# Shaping a nanobody against a bacterial solute-binding protein

The target was a solute-binding protein family 3/N-terminal domain-containing protein from Alphaproteobacteria; the sequence used may represent just one domain. The site consisted of helices and loops, mostly from the second half of the chain.

Target sequence: MALAPARADDSFKRVIDQKTLTIGVALNPPWILKNADGKFAGYDIDLTSAMASDLGVDLKVVEVPWNDLKPRLLKGDFDLIASGYASTPERARDVVFSNPTGTADIRMVAATAGLGKKPGKVLKAPGYKIAVLSNSTDEAAAREAFPKATIMTFDSTAGVLAAVIGGDAQAMVATSPTPQMAARLYDAKLRMIGGPLLRTPEAFAMRPDDIRLIQYVNNWIVARTVDGTIPGFRRYWFDGFKWMSRLDNASKPEAAKPKQ

Starting nanobody: DVQLVESGGGLVQPGGSLRLSCAASGFTISSALMGWFRQAPGKEREFIGSIYWSDGTTFYAVSEKGRFTISRDNSKNTLYLQMNSLRPEDTAVYYCAALRLERGRFVVYWGQGTLVTVSS

Co-folded model of the target and the binder:
Amino acid sequence: MALAPARADDSFKRVIDQKTLTIGVALNPPWILKNADGKFAGYDIDLTSAMASDLGVDLKVVEVPWNDLKPRLLKGDFDLIASGYASTPERARDVVFSNPTGTADIRMVAATAGLGKKPGKVLKAPGYKIAVLSNSTDEAAAREAFPKATIMTFDSTAGVLAAVIGGDAQAMVATSPTPQMAARLYDAKLRMIGGPLLRTPEAFAMRPDDIRLIQYVNNWIVARTVDGTIPGFRRYWFDGFKWMSRLDNASKPEAAKPKQ
Amino acid sequence: DVQLVESGGGLVQPGGSLRLSCAASGFTISSALMGWFRQAPGKEREFIGSIYWSDGTTFYAVSEKGRFTISRDNSKNTLYLQMNSLRPEDTAVYYCAALRLERGRFVVYWGQGTLVTVSS
Repeated sequence: MALAPARADDSFKRVIDQKTLTIGVALNPPWILKNADGKFAGYDIDLTSAMASDLGVDLKVVEVPWNDLKPRLLKGDFDLIASGYASTPERARDVVFSNPTGTADIRMVAATAGLGKKPGKVLKAPGYKIAVLSNSTDEAAAREAFPKATIMTFDSTAGVLAAVIGGDAQAMVATSPTPQMAARLYDAKLRMIGGPLLRTPEAFAMRPDDIRLIQYVNNWIVARTVDGTIPGFRRYWFDGFKWMSRLDNASKPEAAKPKQ
Repeated sequence: DVQLVESGGGLVQPGGSLRLSCAASGFTISSALMGWFRQAPGKEREFIGSIYWSDGTTFYAVSEKGRFTISRDNSKNTLYLQMNSLRPEDTAVYYCAALRLERGRFVVYWGQGTLVTVSS
């Protein structure tokens, strides 16, 4: 007997009674990042902070590796995933998605060395190494488009970027805006390859039996879209890189600690 | 050794103009995302505009469009902010910023800032 079918469908009551909305996140700029002071920021932080404020509750953020988002949601460690998480039919077998909070393209960026002007044969050759975020729509798109490639998986966006910039992988497949930023910052070494491999909606993910929470979240998204709140957050985070002031300040020298 | 050094701040009358400079060293500005920000006393740091990608495409905060112009001189590795029709509410410390990708993480370099005072 499942102890929780009637009780497990009421995370909304628990959020209200305990005055806390808990979200699960993995770093994925500009949806989720850490400020220079170590606090979380991002498009999904602004959305969920506004939702918590509308509920009269506190927001609690639980950071996990990307691969832990779904299993820990299902275990009950947080009320929703808010991490630029793509809504897909495959994931929807296990979780329920909110109305979309946005859409993004999945694109490829490759090292220019060895590609030439017609990269198609190189990109499809066995042993070509493509870095992707593990258990993601990026991984699925890469495996579908490049079935002979060696797919290198990482549990963070930072790992994917480091692999392609450092040369451990020859390319990456990632969700916009990351591939565009990387190609522009490293235009001597990296170039965008082709058009979108896939376009996906992003949404919050919740447990299937949290029916009241799901209904609240969907109604909240509609209301805050119509009144301009969500579009305003979207413009801040996705137009012009206004959020770069939130990133780690590399100009401040860290205090050196003596080694003993 | 990435450094950004702002200059050109000072006292200016309302309606006046001022050009700020940001001299960059340790990287080439044409291969970075550069931005201008300001911080008025008692307020949070505010985005002014940015200049992206190697082609120099610019983006401005809606409130500043038409008065401020971002440009760069790649031969001098210098970013500029031209400010026209200055108002007392433009009084702030102005910061240059560079977004870079280091060890797989996006990080920002900041200058020390240059003070602009619009007296009235």

Residues are numbered sequentially along each chain, not by an antibody scheme. Nothing was measured: every structure and change in binding came from a computer prediction. Each variant was built from, and compared with, the best design so far, called the incumbent.

## 1. Val108 to Ser

Val108 sat in CDR3, the nanobody's third binding loop, and had no assignable contacts because the starting design could not be placed reliably on the target. The calculation favored serine, giving a new incumbent.

Ser108 hydrogen-bonded to the backbone of target Met244 and Asp248, rested against Leu247 and paired backbone to backbone with Ala250. Its hydroxyl, which valine lacks, probably helped anchor the loop.

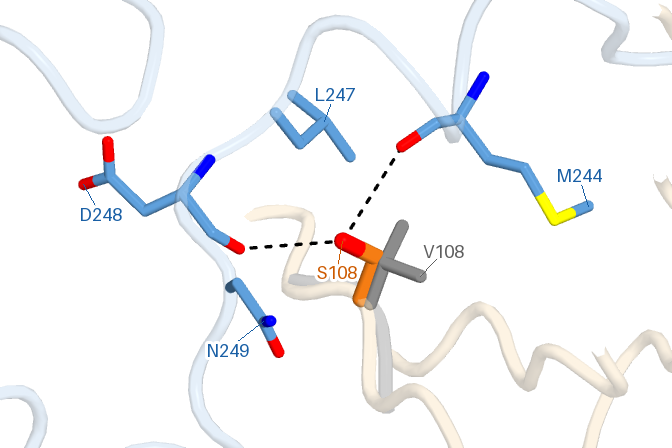
Val108 to Ser, with the old side chain in gray, the new one in orange, and target Met244, Leu247 and Asp248 in blue. Each close-up shows one of several predicted models, with close polar atoms joined by dashes; some don't hold up in repeat predictions, and the text doesn't count them.

## 2. Tyr52 to Phe

In CDR2, Tyr52 lay against target Arg184 and Phe241. Removing its hydroxyl was expected to hurt, so the incumbent stayed. The variant had no dependable pose, a loss that the old contacts did not explain.

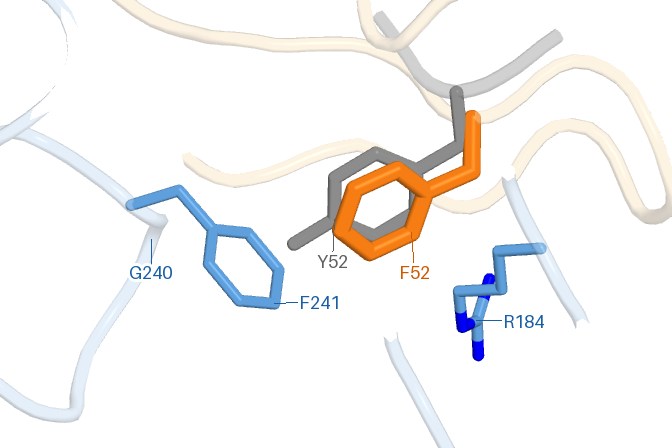
Tyr52 to Phe beside target Arg184, Gly240 and Phe241.

## 3. Leu33 to Ile and Tyr52 to Phe

The same Tyr52 mutation was now paired with one in CDR1, where Leu33 touched target Phe241 and Met244. This combination was favored, and both mutations were carried forward.

Ile33 met target Met181, Leu185 and Phe241, while Phe52 lay against Phe241 and made a backbone hydrogen bond to Arg184. Only Ile33 distinguished this variant from the previous one, suggesting that its branching better fitted this hydrophobic patch.

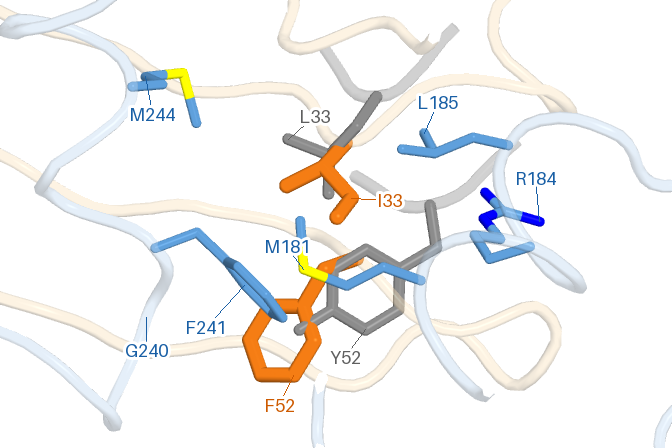
Leu33 to Ile and Tyr52 to Phe among target Met181, Arg184, Leu185 and Phe241.

## 4. Phe106 to Arg and Tyr109 to Phe

In CDR3, Phe106 nestled among target Pro29, Met181, Leu185 and Leu247, and Tyr109 touched Ala250. The calculation strongly disfavored the pair, which was dropped.

No reliable complex emerged. Putting a charge in a nonpolar pocket was the likelier cause, although neither mutation was tested alone.

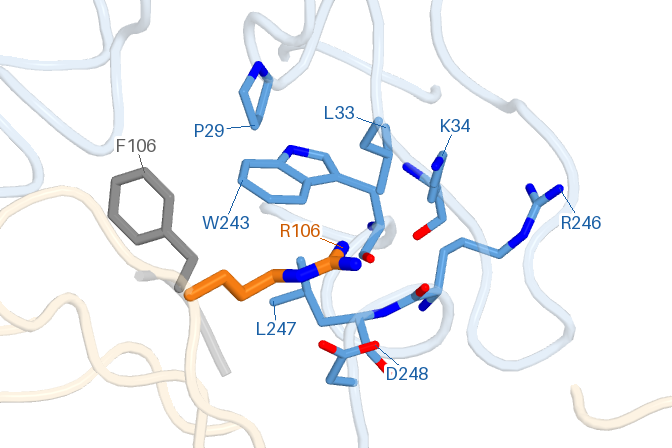
Phe106 to Arg, overlaid on the incumbent's pose, near target Pro29, Trp243 and Leu247.

## 5. Leu101 to Asp, Gly104 to Asp and Ser108 to Ile

Also in CDR3, Leu101 contacted target Leu161, Ile165 and Leu185, Gly104 grazed Ala158 and Leu161, and Ser108 hydrogen-bonded to the target backbone. These mutations were expected to hurt badly, and the incumbent stood.

The nanobody could no longer be placed with confidence. Plausibly, the aspartates were poorly suited to the greasy surface, while isoleucine removed an anchoring hydroxyl.

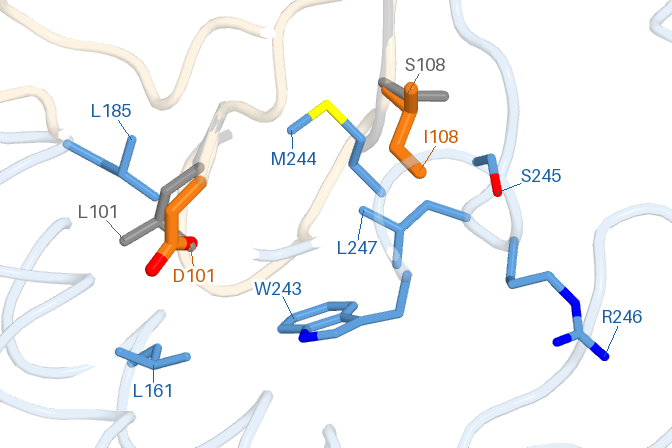
Ser108 to Ile and Leu101 to Asp, overlaid on the incumbent's pose, with target Leu161, Leu185, Met244 and Leu247.

## 6. Ser31 to Leu, Gly104 to Tyr and Tyr109 to Asn

Ser31 in CDR1 only brushed target Arg184, Leu185 and Asp187; Gly104 skimmed Ala158 and Leu161, and Tyr109 leaned on Ala250. The variant was heavily disfavored and set aside.

Leu31 reached target Leu185 and Tyr186, and Tyr104 reached Ala162 and Ile165. However, Asn109 made only glancing contacts, and the nanobody's Trp53 lost its packing. The added bulk may have shifted the fit.

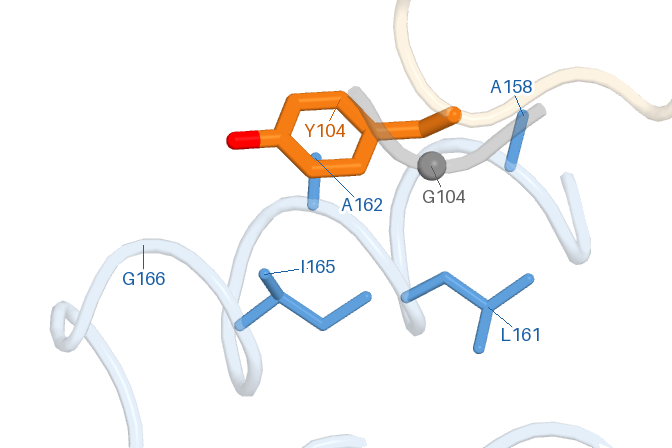
Gly104 to Tyr alongside target Ala158, Ala162 and Ile165.

## 7. Tyr109 to Ile

Tyr109, still resting on target Ala250, was next changed alone. Isoleucine was expected to hurt and was not kept. It contacted target Ser251 instead, so perhaps a flat ring suited this stretch better than a branched side chain.

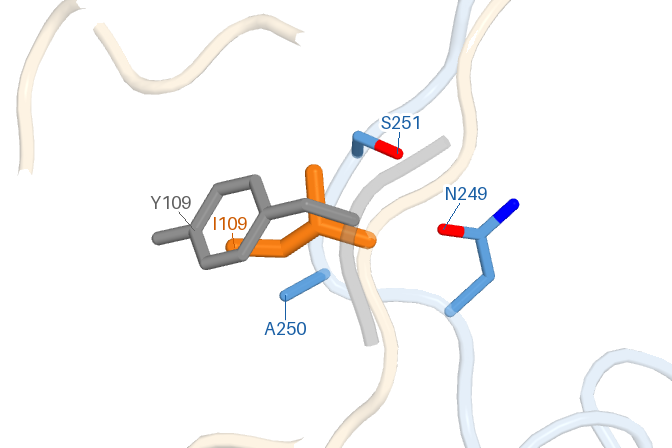
Tyr109 to Ile beside target Asn249, Ala250 and Ser251.

## 8. Ile33 to Asp, Phe52 to Asp and Ser108 to Ile

Ile33 and Phe52 both pressed on target Phe241, while Ser108 bonded to the backbone of Asp248 and Ala250. Strongly disfavored by the calculation, this variant left the incumbent in place.

It yielded no trustworthy pose. Carboxylates around Phe241 and the missing serine hydroxyl could each have contributed.

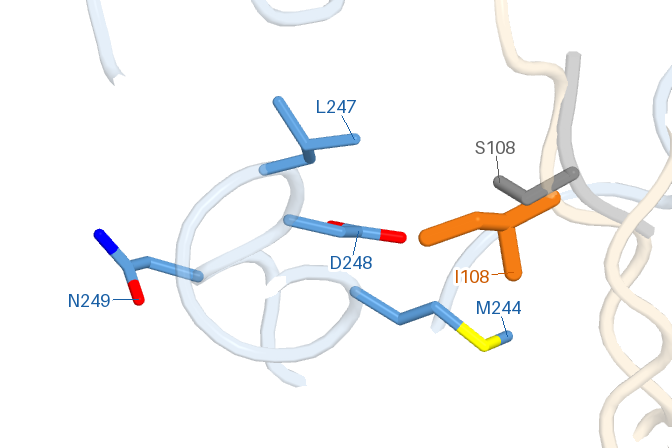
Ser108 to Ile near target Met244, Leu247 and Asp248.

## 9. Trp53 to Gly, Ser54 to Lys and Gly104 to Ser

In CDR2, Trp53 covered target Gln180, Arg184 and Phe241, and Ser54 grazed Arg184. Gly104 lay lightly against Ala158 and Leu161. Together the mutations were expected to help, and the variant became the incumbent.

Gly53 scarcely reached target Arg184, but Lys54 settled against the oppositely charged Asp187. Ser104 hydrogen-bonded to the backbone of target Ala158 and touched Ala162. Either new interaction, or a more flexible CDR2, might have accounted for the gain.

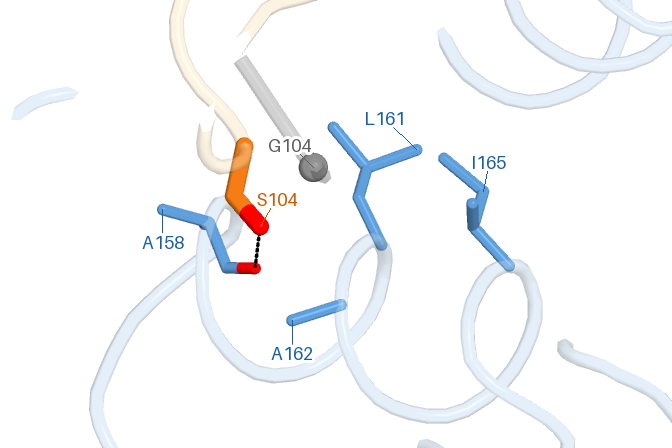
Gly104 to Ser with target Ala158, Leu161 and Ala162.

## 10. Phe52 to Tyr and Ser104 to Gly

Phe52 now contacted target Arg184 and Phe241, and Ser104 held its bond to Ala158. The calculation was essentially indifferent to reverting both, so the incumbent remained.

Tyr52 gained a hydrogen bond to target Arg184, while Gly104 kept only faint contacts. Either the changes offset each other or neither mattered much.

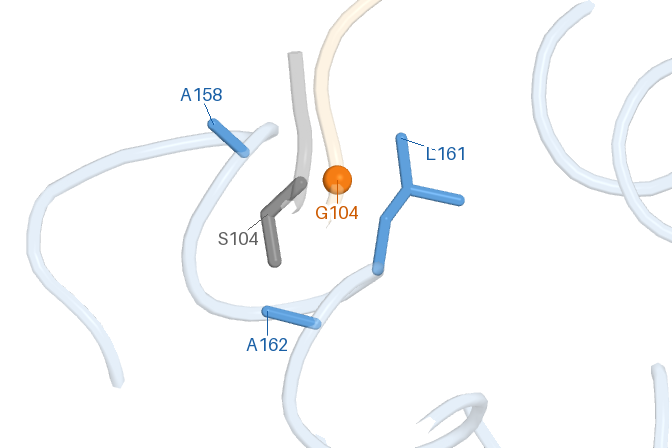
Ser104 to Gly facing target Ala158, Leu161 and Ala162.

## 11. Phe52 to Tyr

Here only Phe52, against target Arg184 and Phe241, was reverted. Predicted binding was about the same, and the incumbent was retained.

Tyr52 kept both partners without the hydrogen bond, and the nanobody's Asp55 formed a salt bridge with target Arg184. Alongside variant 10, this suggested that Ser104 contributed little.

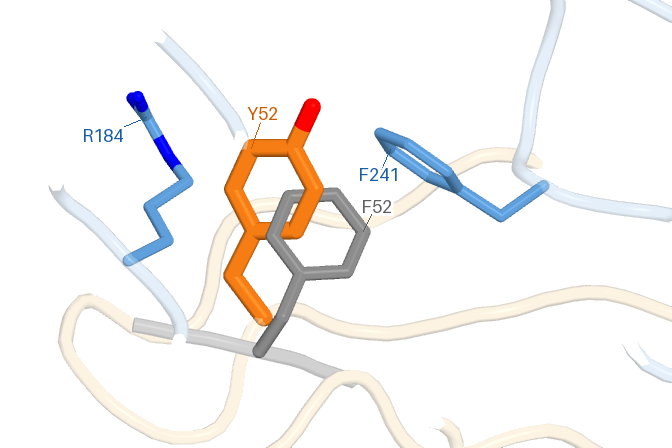
Phe52 to Tyr against target Arg184 and Phe241.

## 12. Leu101 to Ile, Ser104 to Gly and Arg105 to Glu

Leu101 touched target Leu161, Ile165, Leu185 and Tyr186, Ser104 bonded to Ala158, and neighboring Arg105 had no consistent partner. The calculation favored this CDR3 trio, making it the incumbent.

Ile101 stopped packing against target Tyr186 but kept a backbone hydrogen bond to it, along with the other contacts. Gly104 and Glu105 only brushed the surface around target Ala158. These contacts offered no clear explanation for the gain.

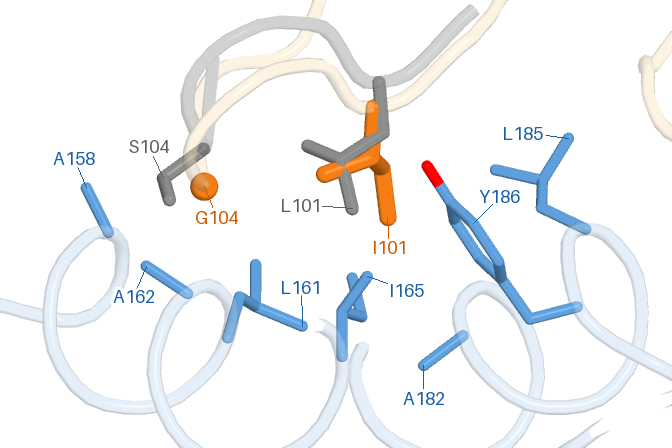
Leu101 to Ile and Ser104 to Gly among target Ala158, Leu161, Ile165, Leu185 and Tyr186.

## 13. Leu99 to Tyr and Ile101 to Val

Leu99 in CDR3 sat against target Phe241, Trp243 and Met244, and Ile101 against Leu161, Ile165 and Leu185. The pair was expected to hurt severely and was discarded.

No convincing pose remained. Tyrosine may have overfilled one hydrophobic patch, or valine underfilled the other.

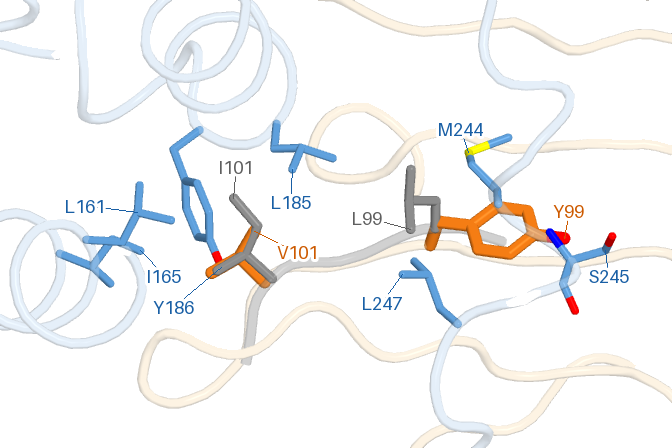
Leu99 to Tyr and Ile101 to Val near target Leu161, Ile165, Leu185 and Met244.

## 14. Ser31 to Ile, Ile101 to Trp and Phe106 to Met

Ser31 grazed target Leu185, Ile101 occupied its hydrophobic patch, and Phe106 contacted Pro29, Leu161, Met181 and Trp243. The calculation disfavored the variant by a wide margin.

Ile31 made only light contacts, Trp101 traded target Ile165 for packing with Met181 and Tyr186, and Met106 lost Pro29 and Leu161. All the replacements were hydrophobic, so shape was the probable problem.

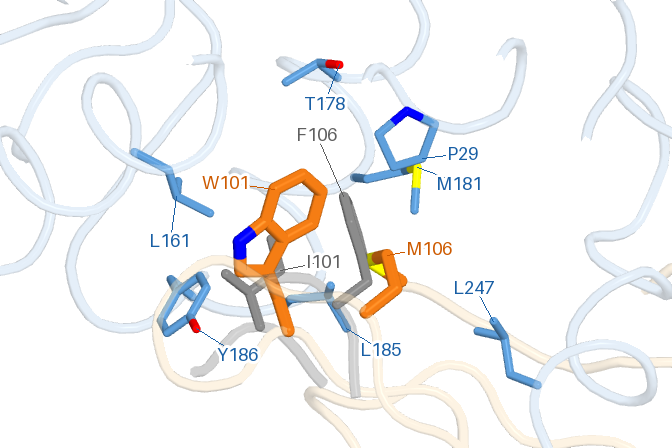
Ile101 to Trp and Phe106 to Met with target Pro29, Leu161, Met181, Leu185 and Tyr186.

## What this target wants from a binder

Variant 12 was the best overall, with predicted binding far better than the start's and a confidently modelled interface. It carried Leu33 to Ile, Tyr52 to Phe, Trp53 to Gly, Ser54 to Lys, Leu101 to Ile, Arg105 to Glu and Val108 to Ser.

Final sequence: DVQLVESGGGLVQPGGSLRLSCAASGFTISSAIMGWFRQAPGKEREFIGSIFGKDGTTFYAVSEKGRFTISRDNSKNTLYLQMNSLRPEDTAVYYCAALRIERGEFVSYWGQGTLVTVSS

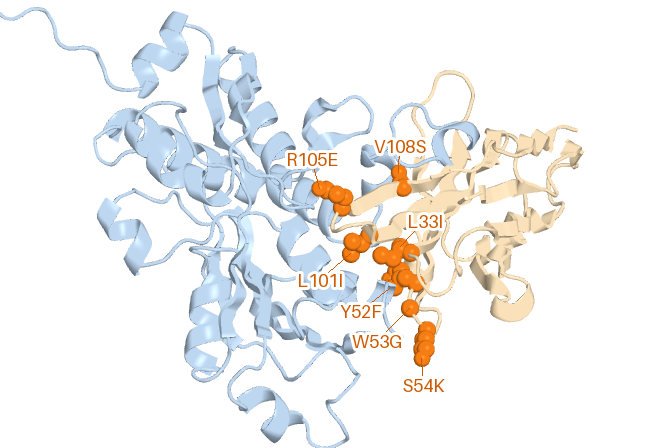
The final complex, with the target in pale blue, the nanobody in pale orange, and side chains that differ from the start as orange spheres.

The predictions favored a closely fitted hydrophobic core. Medium-sized aliphatic side chains at nanobody positions 33, 99 and 101 covered the target surface around Leu161, Leu185 and Phe241, while Phe106 reached Pro29, Met181 and Trp243. Position 52 supplied an aromatic ring against target Arg184 and Phe241, with Phe and Tyr comparable in the later background.

Around that core, the predictions favored a small hydrogen-bonding serine at 108 and tyrosine over isoleucine at 109, and accepted Gly or Ser at 104. The nanobody's Phe37, Phe47, Phe59 and Trp110 also lined target Asp239 to Ser245, though they were never varied.

The changes to avoid, judging from combined mutations, were charges in the core, resized side chains at 99, 101 or 106, loss of the Ser108 hydroxyl, and extra bulk at 31 or 104.